The target was an Hpt domain-containing protein from Flavobacteriaceae.

Target sequence: MSYNLDKLNELSGGDKDFNVSIIEVFLAETPADMDQLEEAVEAKDYEKIYQHAHKIKPNADLLGMNEALEAVLTIEGHARGDQDIASIVSLTSKVREELDKAYPYFRDYIQ

Starting nanobody binder, numbered sequentially: QVQLQESGGGLVQPGGSLRLSCAASGSIDDVISIGWYRQAPGKQREQVATIILYSFLKYADSVKGRFTISRDNAKNTVYLQMNSLKPEDTAVYYCNAIPFETDSSDPDSWGQGTQVTVSS

Modelled complex:
């Protein structure tokens, strides 16, 4: 299964070096952002849950990680809405799973 | 939904400069990209300069080194500094914002456009 990069390519004009620069930052920074989201969820710190989900969201959208995107959007909604921690925990596990599946694909992309 | 208003267009001689502004009604932190497109008579609209993911800058080859995009988050505004203008830069310049995918129905936001004319 591959990720749909049409949005990235439309914005970059198909510039591979530009795409690589975006993907390199994603691979370098997102693992720590995911760790911080999980820490915020464990602490039930809803504002930090929102902030870390919000930071992951742009890459999930631009890089076609649709299930990760849907999960972080829903986490954002819960964090500043009903604070449904059980849903947030389940969705956070989903975000981790989807990011872990994406990393090998994008590591290959930048080779 | 973000609403966008361009300003700063006008008539300028070749080699001159203009600064375009795009004022947004919503937060420009809630978009995946914001920037400038242009459309010359008889041509398709083309990307000029965009900010992607808050900080990645993409310029059309034809404007590299002459145009600079920037943003002022406090004023919720994006700028296009256009230097060394050429007659081929003549076009209507549009501000565009692309929201994050929140559901399948949210469209891009476009301004009404501002005319830039580079002529002797």

All structures and outcomes here came from computational prediction, and none from an assay.

The first variant changed binder Asp30 to Asn in CDR1 and Phe100 to Arg in CDR3. Asp30 had grazed target His54, while Phe100 had rested against target Lys57, Pro58 and Asp61. With both applied, predicted binding was greatly reduced. The binder could not be placed reliably. Added positive charge near target Lys57 may have been unwelcome, but neither mutation was tested alone.

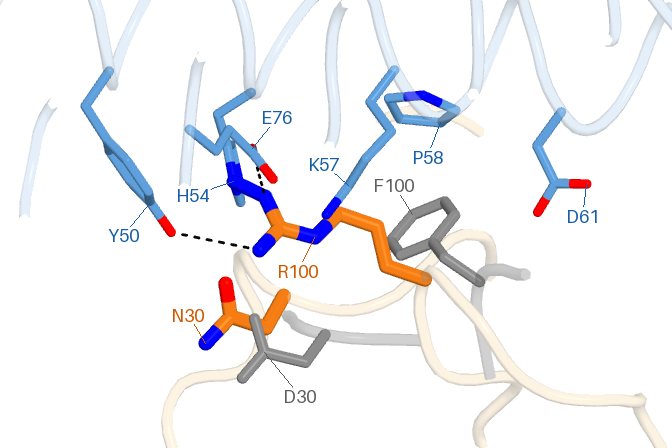
Asp30 to Asn and Phe100 to Arg near target His54, Lys57, Pro58 and Asp61, with old side chains gray, new ones orange and target residues blue. Each close-up shows one of several predicted models, with close polar atoms joined by dashes; some don't hold up in repeat predictions, and the text doesn't count them.

In CDR2, Phe56 to Ile replaced a ring that lay against target Phe18, Ile22 and Val25. The effect on modeled binding was strongly detrimental. No dependable pose emerged, perhaps because a smaller, branched side chain could not cover this hydrophobic patch.

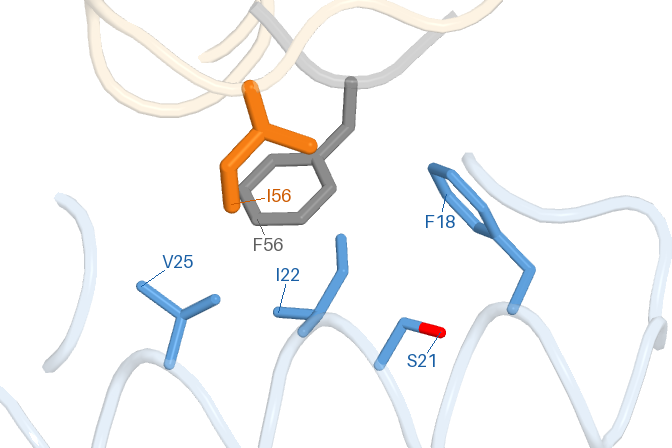
Phe56 to Ile beside target Phe18, Ser21, Ile22 and Val25.

Ile52 to Pro in CDR2 came with Glu101 to Ile in CDR3. Ile52 had contacted target Leu11 and Phe18, and the Glu101 backbone had hydrogen-bonded to target Asp61. As modeled, the pair appeared to impair binding severely. The binder's placement became uncertain. Proline might have distorted CDR2, though either mutation could have been responsible.

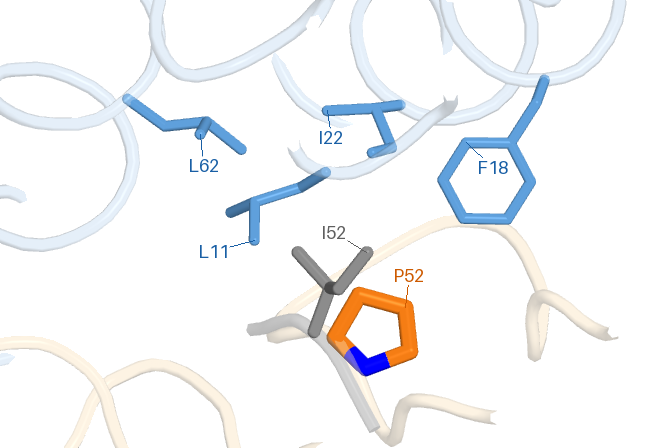
Ile52 to Pro, overlaid on the incumbent's pose, near target Leu11, Phe18, Ile22 and Leu62.

Phe56 to Leu again removed the ring facing target Phe18, Ile22 and Val25. Once it was made, binding was expected to be far poorer. The complex had no convincing pose, suggesting that hydrophobicity alone was insufficient here.

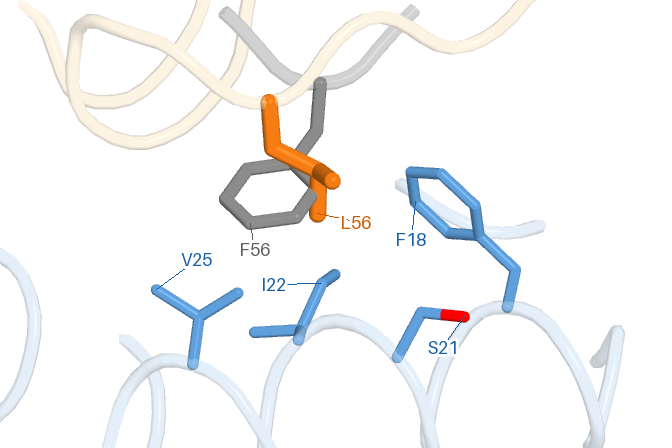
Phe56 to Leu beside target Phe18, Ile22 and Val25.

Ile32 to Lys put a charge where CDR1 met target Asp61 and Leu62. With it applied, predicted binding fell sharply. Lys32 lay against target Leu11 instead, and binder Gln47, Lys58 and Glu101 lost their hydrogen bonds to target Leu11, Ser12 and Asp61, respectively. Despite the nearby acid, the site probably needed a nonpolar side chain.

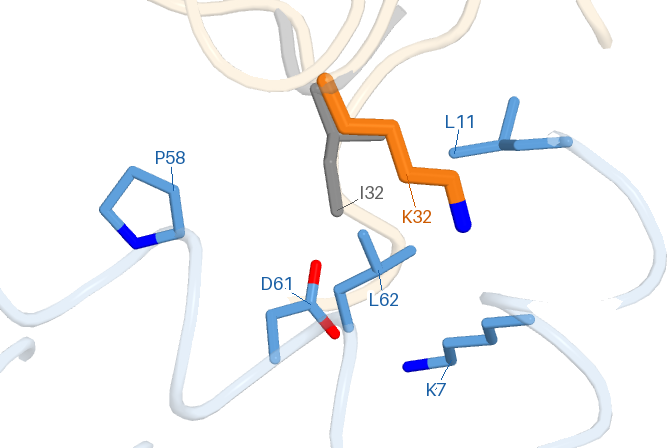
Ile32 to Lys among target Lys7, Leu11, Asp61 and Leu62.

Ser33 to Gly removed a CDR1 side chain at target Leu11, while Phe56 to Trp enlarged the ring on target Phe18, Ile22 and Val25. Their computed effect on binding was highly detrimental. No reliable arrangement was found. Crowding by tryptophan or extra flexibility from glycine could have contributed.

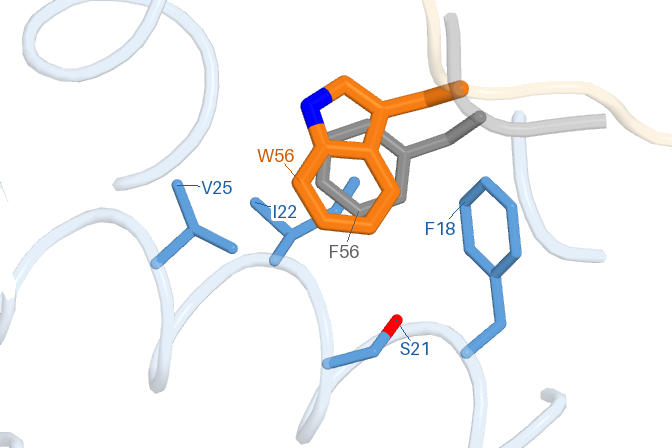
Phe56 to Trp beside target Phe18, Ile22 and Val25.

Ile32 to Leu reshaped the side chain touching target Asp61 and Leu62. In the model, it appeared to leave binding about the same, and the starting design remained the incumbent. Leu32 contacted target Lys7 and Leu62, and binder Glu101 gained a salt bridge to that lysine. Staying nonpolar probably made the swap tolerable.

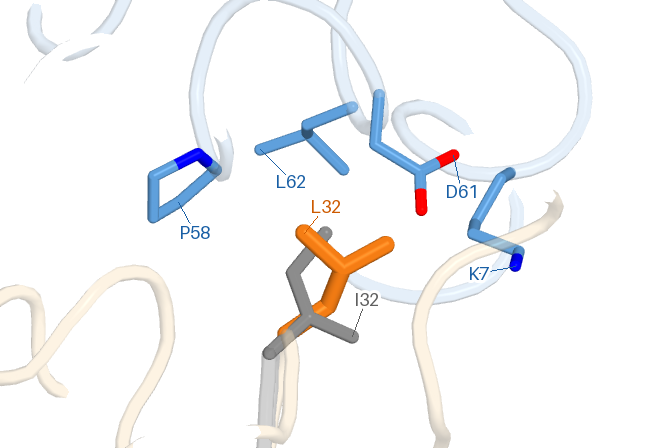
Ile32 to Leu near target Lys7, Asp61 and Leu62.

Thr102 to Asp altered a CDR3 residue that only brushed target Leu73. With this change, binding was expected to be comparable, and it was not kept. Aspartate made the same faint contact, consistent with a peripheral position.

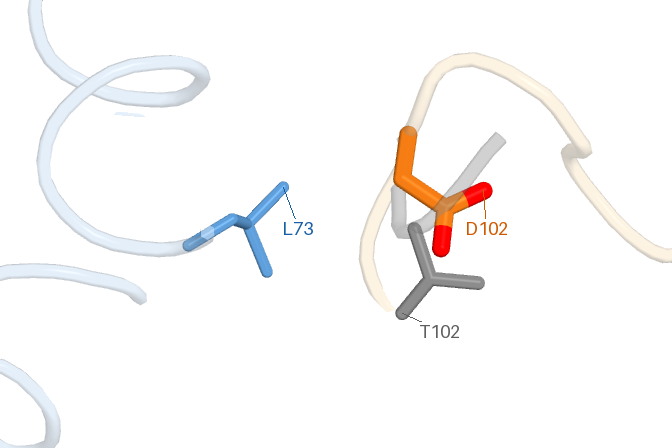
Thr102 to Asp beside target Leu73.

Glu101 to Tyr replaced the residue whose backbone bonded to target Asp61. With it applied, predicted binding was roughly maintained, and the incumbent stayed. Tyr101 lacked that bond and only skimmed target Asp61 and Leu69, so neither the bond nor the charge seemed essential.

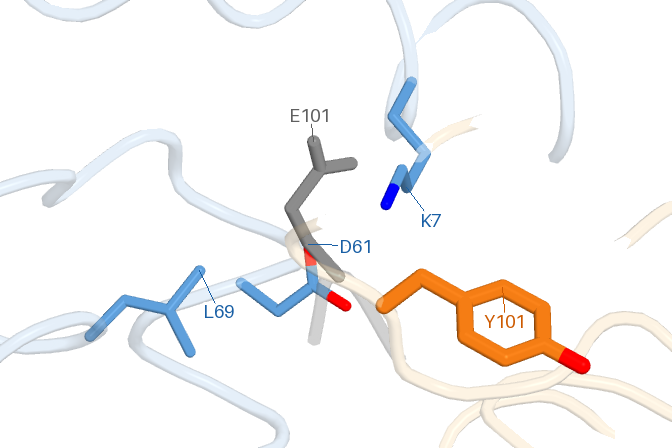
Glu101 to Tyr near target Lys7, Asp61 and Leu69.

Leu53 to Arg and Leu57 to Phe were paired in CDR2. Leu53 had leaned on target Pro58 and Leu62, whereas Leu57 had scarcely reached target Phe18. The effect on modeled binding was detrimental. Arg53 kept the Pro58 contact but lost Leu62, and Phe57 stayed marginal. Binder Phe56 gained contact with target Ser21, and the backbone of binder Pro99 bonded to target Lys7. Lost hydrophobic contact at position 53 may have outweighed these gains, although that mutation was not isolated.

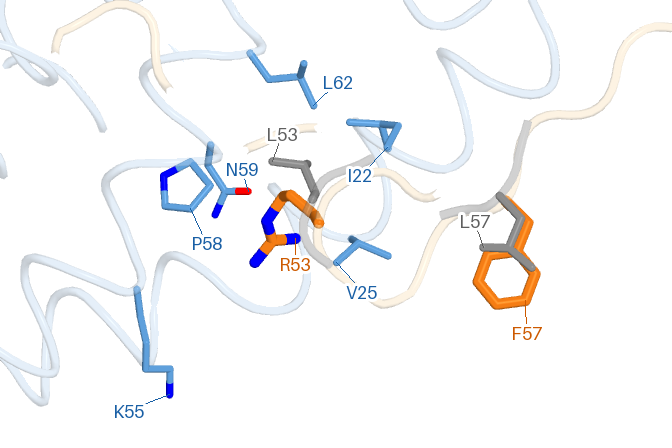
Leu53 to Arg and Leu57 to Phe, with target Ile22, Val25, Pro58 and Leu62.

Ile52 to Val and Leu57 to Ile followed. Ile52 had sat against target Leu11 and Phe18, with Leu57 just within reach of the latter. As modeled, the pair appeared to enhance binding, and this variant became the incumbent. Both residues kept the same partners, so the contacts did not explain the gain or show which mutation supplied it.

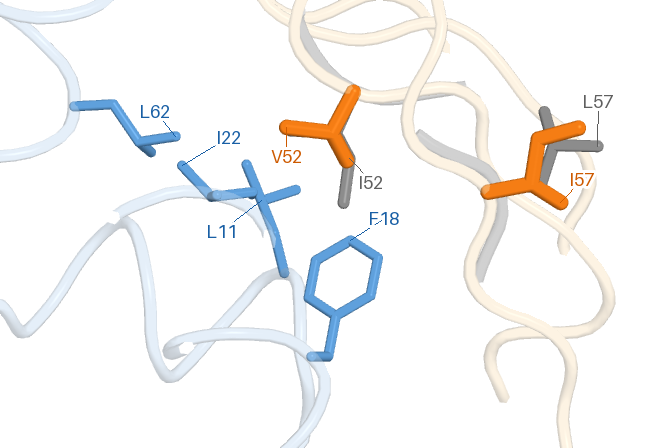
Ile52 to Val and Leu57 to Ile, with target Leu11, Phe18, Ile22 and Leu62.

On that background, Asp29 to Met changed a CDR1 residue with no persistent target contact. Once it was made, binding was expected to be much poorer. Met29 grazed target His54, and the binder's framework residue Gln47 lost its hydrogen bond to the backbone of target Leu11. The local contacts did not account for so large a drop.

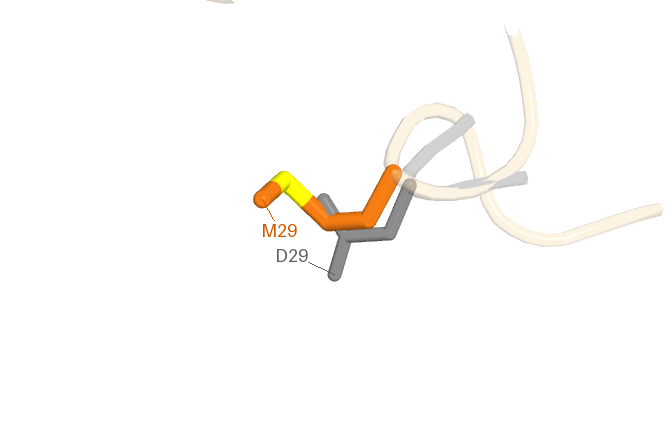
Asp29 to Met, with no target residue close enough to draw.

Phe56 to Tyr added a hydroxyl to the ring, which in the incumbent covered target Phe18, Ser21, Ile22 and Val25. With it applied, predicted binding was greatly reduced. Tyr56 kept those partners, and binder Val52, Leu53 and Phe100 gained contacts with target Ile22, Asn59 and Leu73, respectively, but the binder's Gln47 bond disappeared. Accommodating a polar group on a largely nonpolar patch may have shifted the binder.

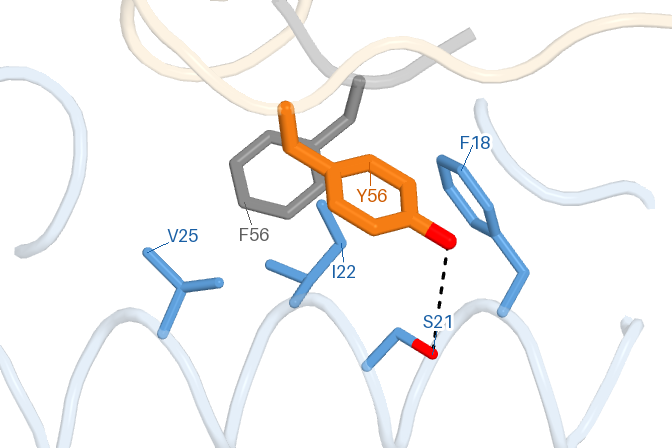
Phe56 to Tyr beside target Phe18, Ser21, Ile22 and Val25.

Asp29 to Asn neutralized a side chain that had no regular partner on the target. The computed effect on binding was about neutral, and the mutation was not retained. Asn29 lightly touched target His54, and binder Glu101 gained contact with target Leu69. Given the methionine result, small size or polarity seemed more important here than charge.

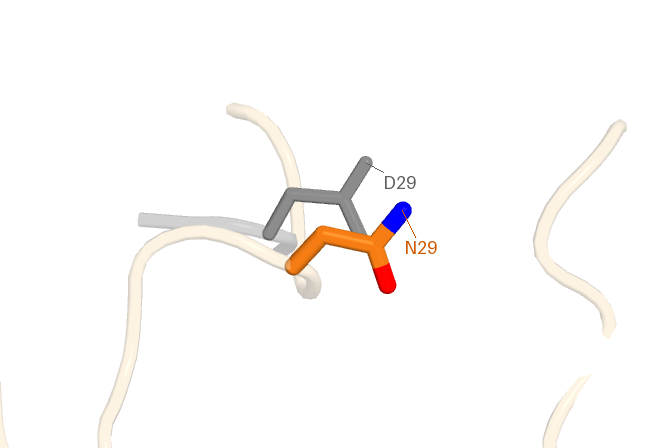
Asp29 to Asn, with no target residue near enough to show.

Phe56 to Ile was then combined with Glu101 to Lys. Phe56 had covered target Phe18, Ser21, Ile22 and Val25, and Glu101 had bonded through its backbone to target Asp61, with their negative charges close together. In the model, the pair appeared to impair binding severely. Lys101 kept the bond without the repulsion, but Ile56 lost target Ser21. Binder Ser33 lost its contact and Gln47 its bond with target Leu11, while the backbone of binder Asp29 gained a bond to target His54. Any electrostatic benefit apparently could not offset losing the ring.

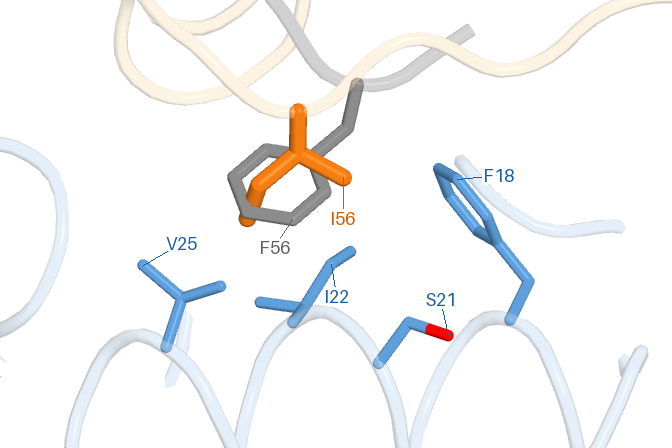
Phe56 to Ile near target Phe18, Ser21, Ile22 and Val25.

Tyr54 to Met and Phe56 to Ser removed two CDR2 rings, one on target Pro58 and the other on the patch around target Ile22. With these changes, binding was expected to be far poorer. Met54 made no lasting contact, and Ser56 reached only target Phe18. Binder Val52 picked up target Ile22, but Gln47 again lost its bond. The single mutations suggested that losing Phe56 could have been enough.

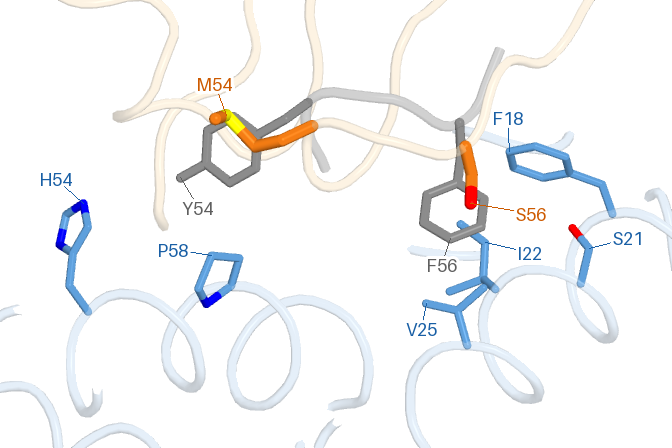
Tyr54 to Met and Phe56 to Ser, with target Phe18, Ile22, Val25 and Pro58.

Phe56 to Tyr was paired with Ile57 to Trp, changing the ring on that same patch and a neighbor that brushed target Phe18. With both applied, predicted binding dropped steeply. No trustworthy pose was obtained. Tyrosine alone had already been damaging, so tryptophan's part remained unclear.

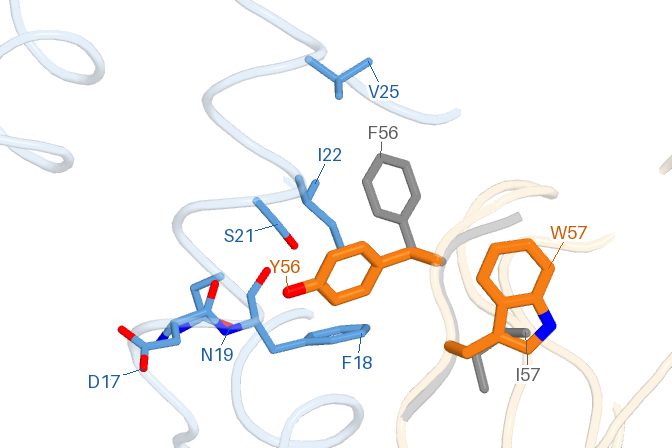
Phe56 to Tyr and Ile57 to Trp, overlaid on the incumbent's pose, near target Phe18, Ser21, Ile22 and Val25.

Phe100 to Val shrank a CDR3 side chain that in the incumbent rested on target Pro58 and Asp61. The effect on modeled binding was favorable, and this variant became the incumbent. Val100 kept both contacts and added target Lys57. Binder Asp30 settled against target His54 and formed a salt bridge with Lys57, binder Val52 reached target Ile22, and binder Tyr54 left target Pro58. The smaller side chain may have let CDR1 approach the target helix more closely.

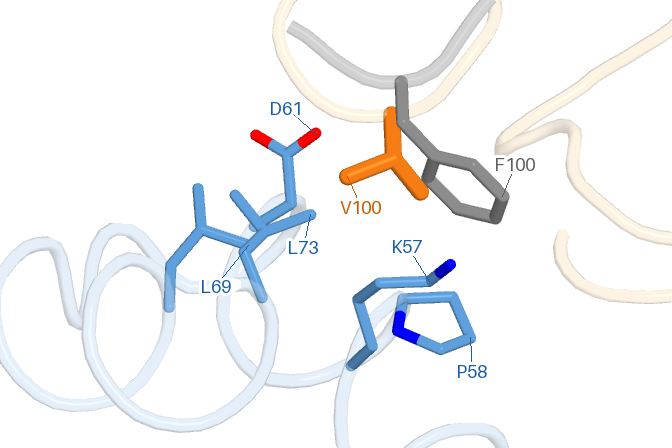
Phe100 to Val near target Lys57, Pro58 and Asp61.

The best design overall carried Ile52 to Val, Leu57 to Ile and Phe100 to Val. It was predicted to bind far better than the starting nanobody, with a confidently modeled interface.

Final sequence: QVQLQESGGGLVQPGGSLRLSCAASGSIDDVISIGWYRQAPGKQREQVATIVLYSFIKYADSVKGRFTISRDNAKNTVYLQMNSLKPEDTAVYYCNAIPVETDSSDPDSWGQGTQVTVSS

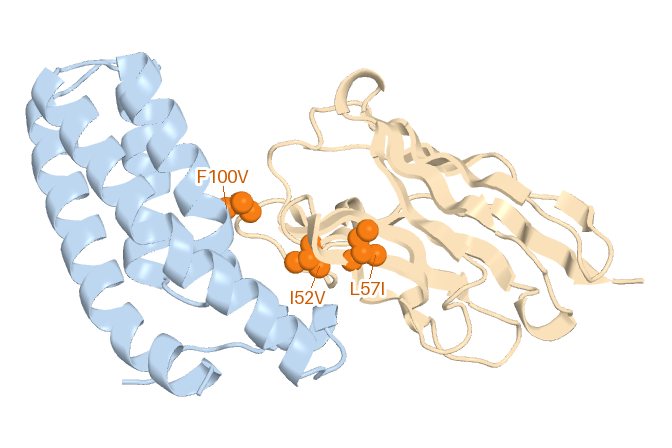
The final complex, with the target pale blue, the binder pale orange and side chains that differ from the start as orange spheres.

The predictions favored a binder that laid nonpolar side chains across the target's helices. The clearest preference was for phenylalanine at binder position 56, over target Phe18, Ser21, Ile22 and Val25. Aliphatic binder residues completed this surface: Ile or Leu at 32 against target Leu62, Leu53 against target Pro58 and Leu62, and a compact Val100 against target Lys57, Pro58 and Asp61. Val52, on target Leu11, Phe18 and Ile22, was favored as a pair with binder Ile57.

Polar contacts surrounded these residues in the final model. In the binder's framework, Gln47 and Lys58 bonded to the backbones of target Leu11 and Ser12, and Lys58 formed a salt bridge with target Asp15, though neither position was mutated. Binder Asp30 paired with target Lys57, while binder Glu101, Thr102 and Ser104 hydrogen-bonded to target Asp61, Lys7 and Glu10, respectively. Positions 101 and 102 had each tolerated a substitution in the starting design.

The predictions argued against every tested replacement of binder Phe56, against lysine at 32 and methionine at 29, and, less certainly, against arginine at 53 or 100 and proline at 52, which were tested only alongside other mutations. They also favored preserving the bond from binder Gln47 to target Leu11, whose loss repeatedly accompanied much weaker predicted binding.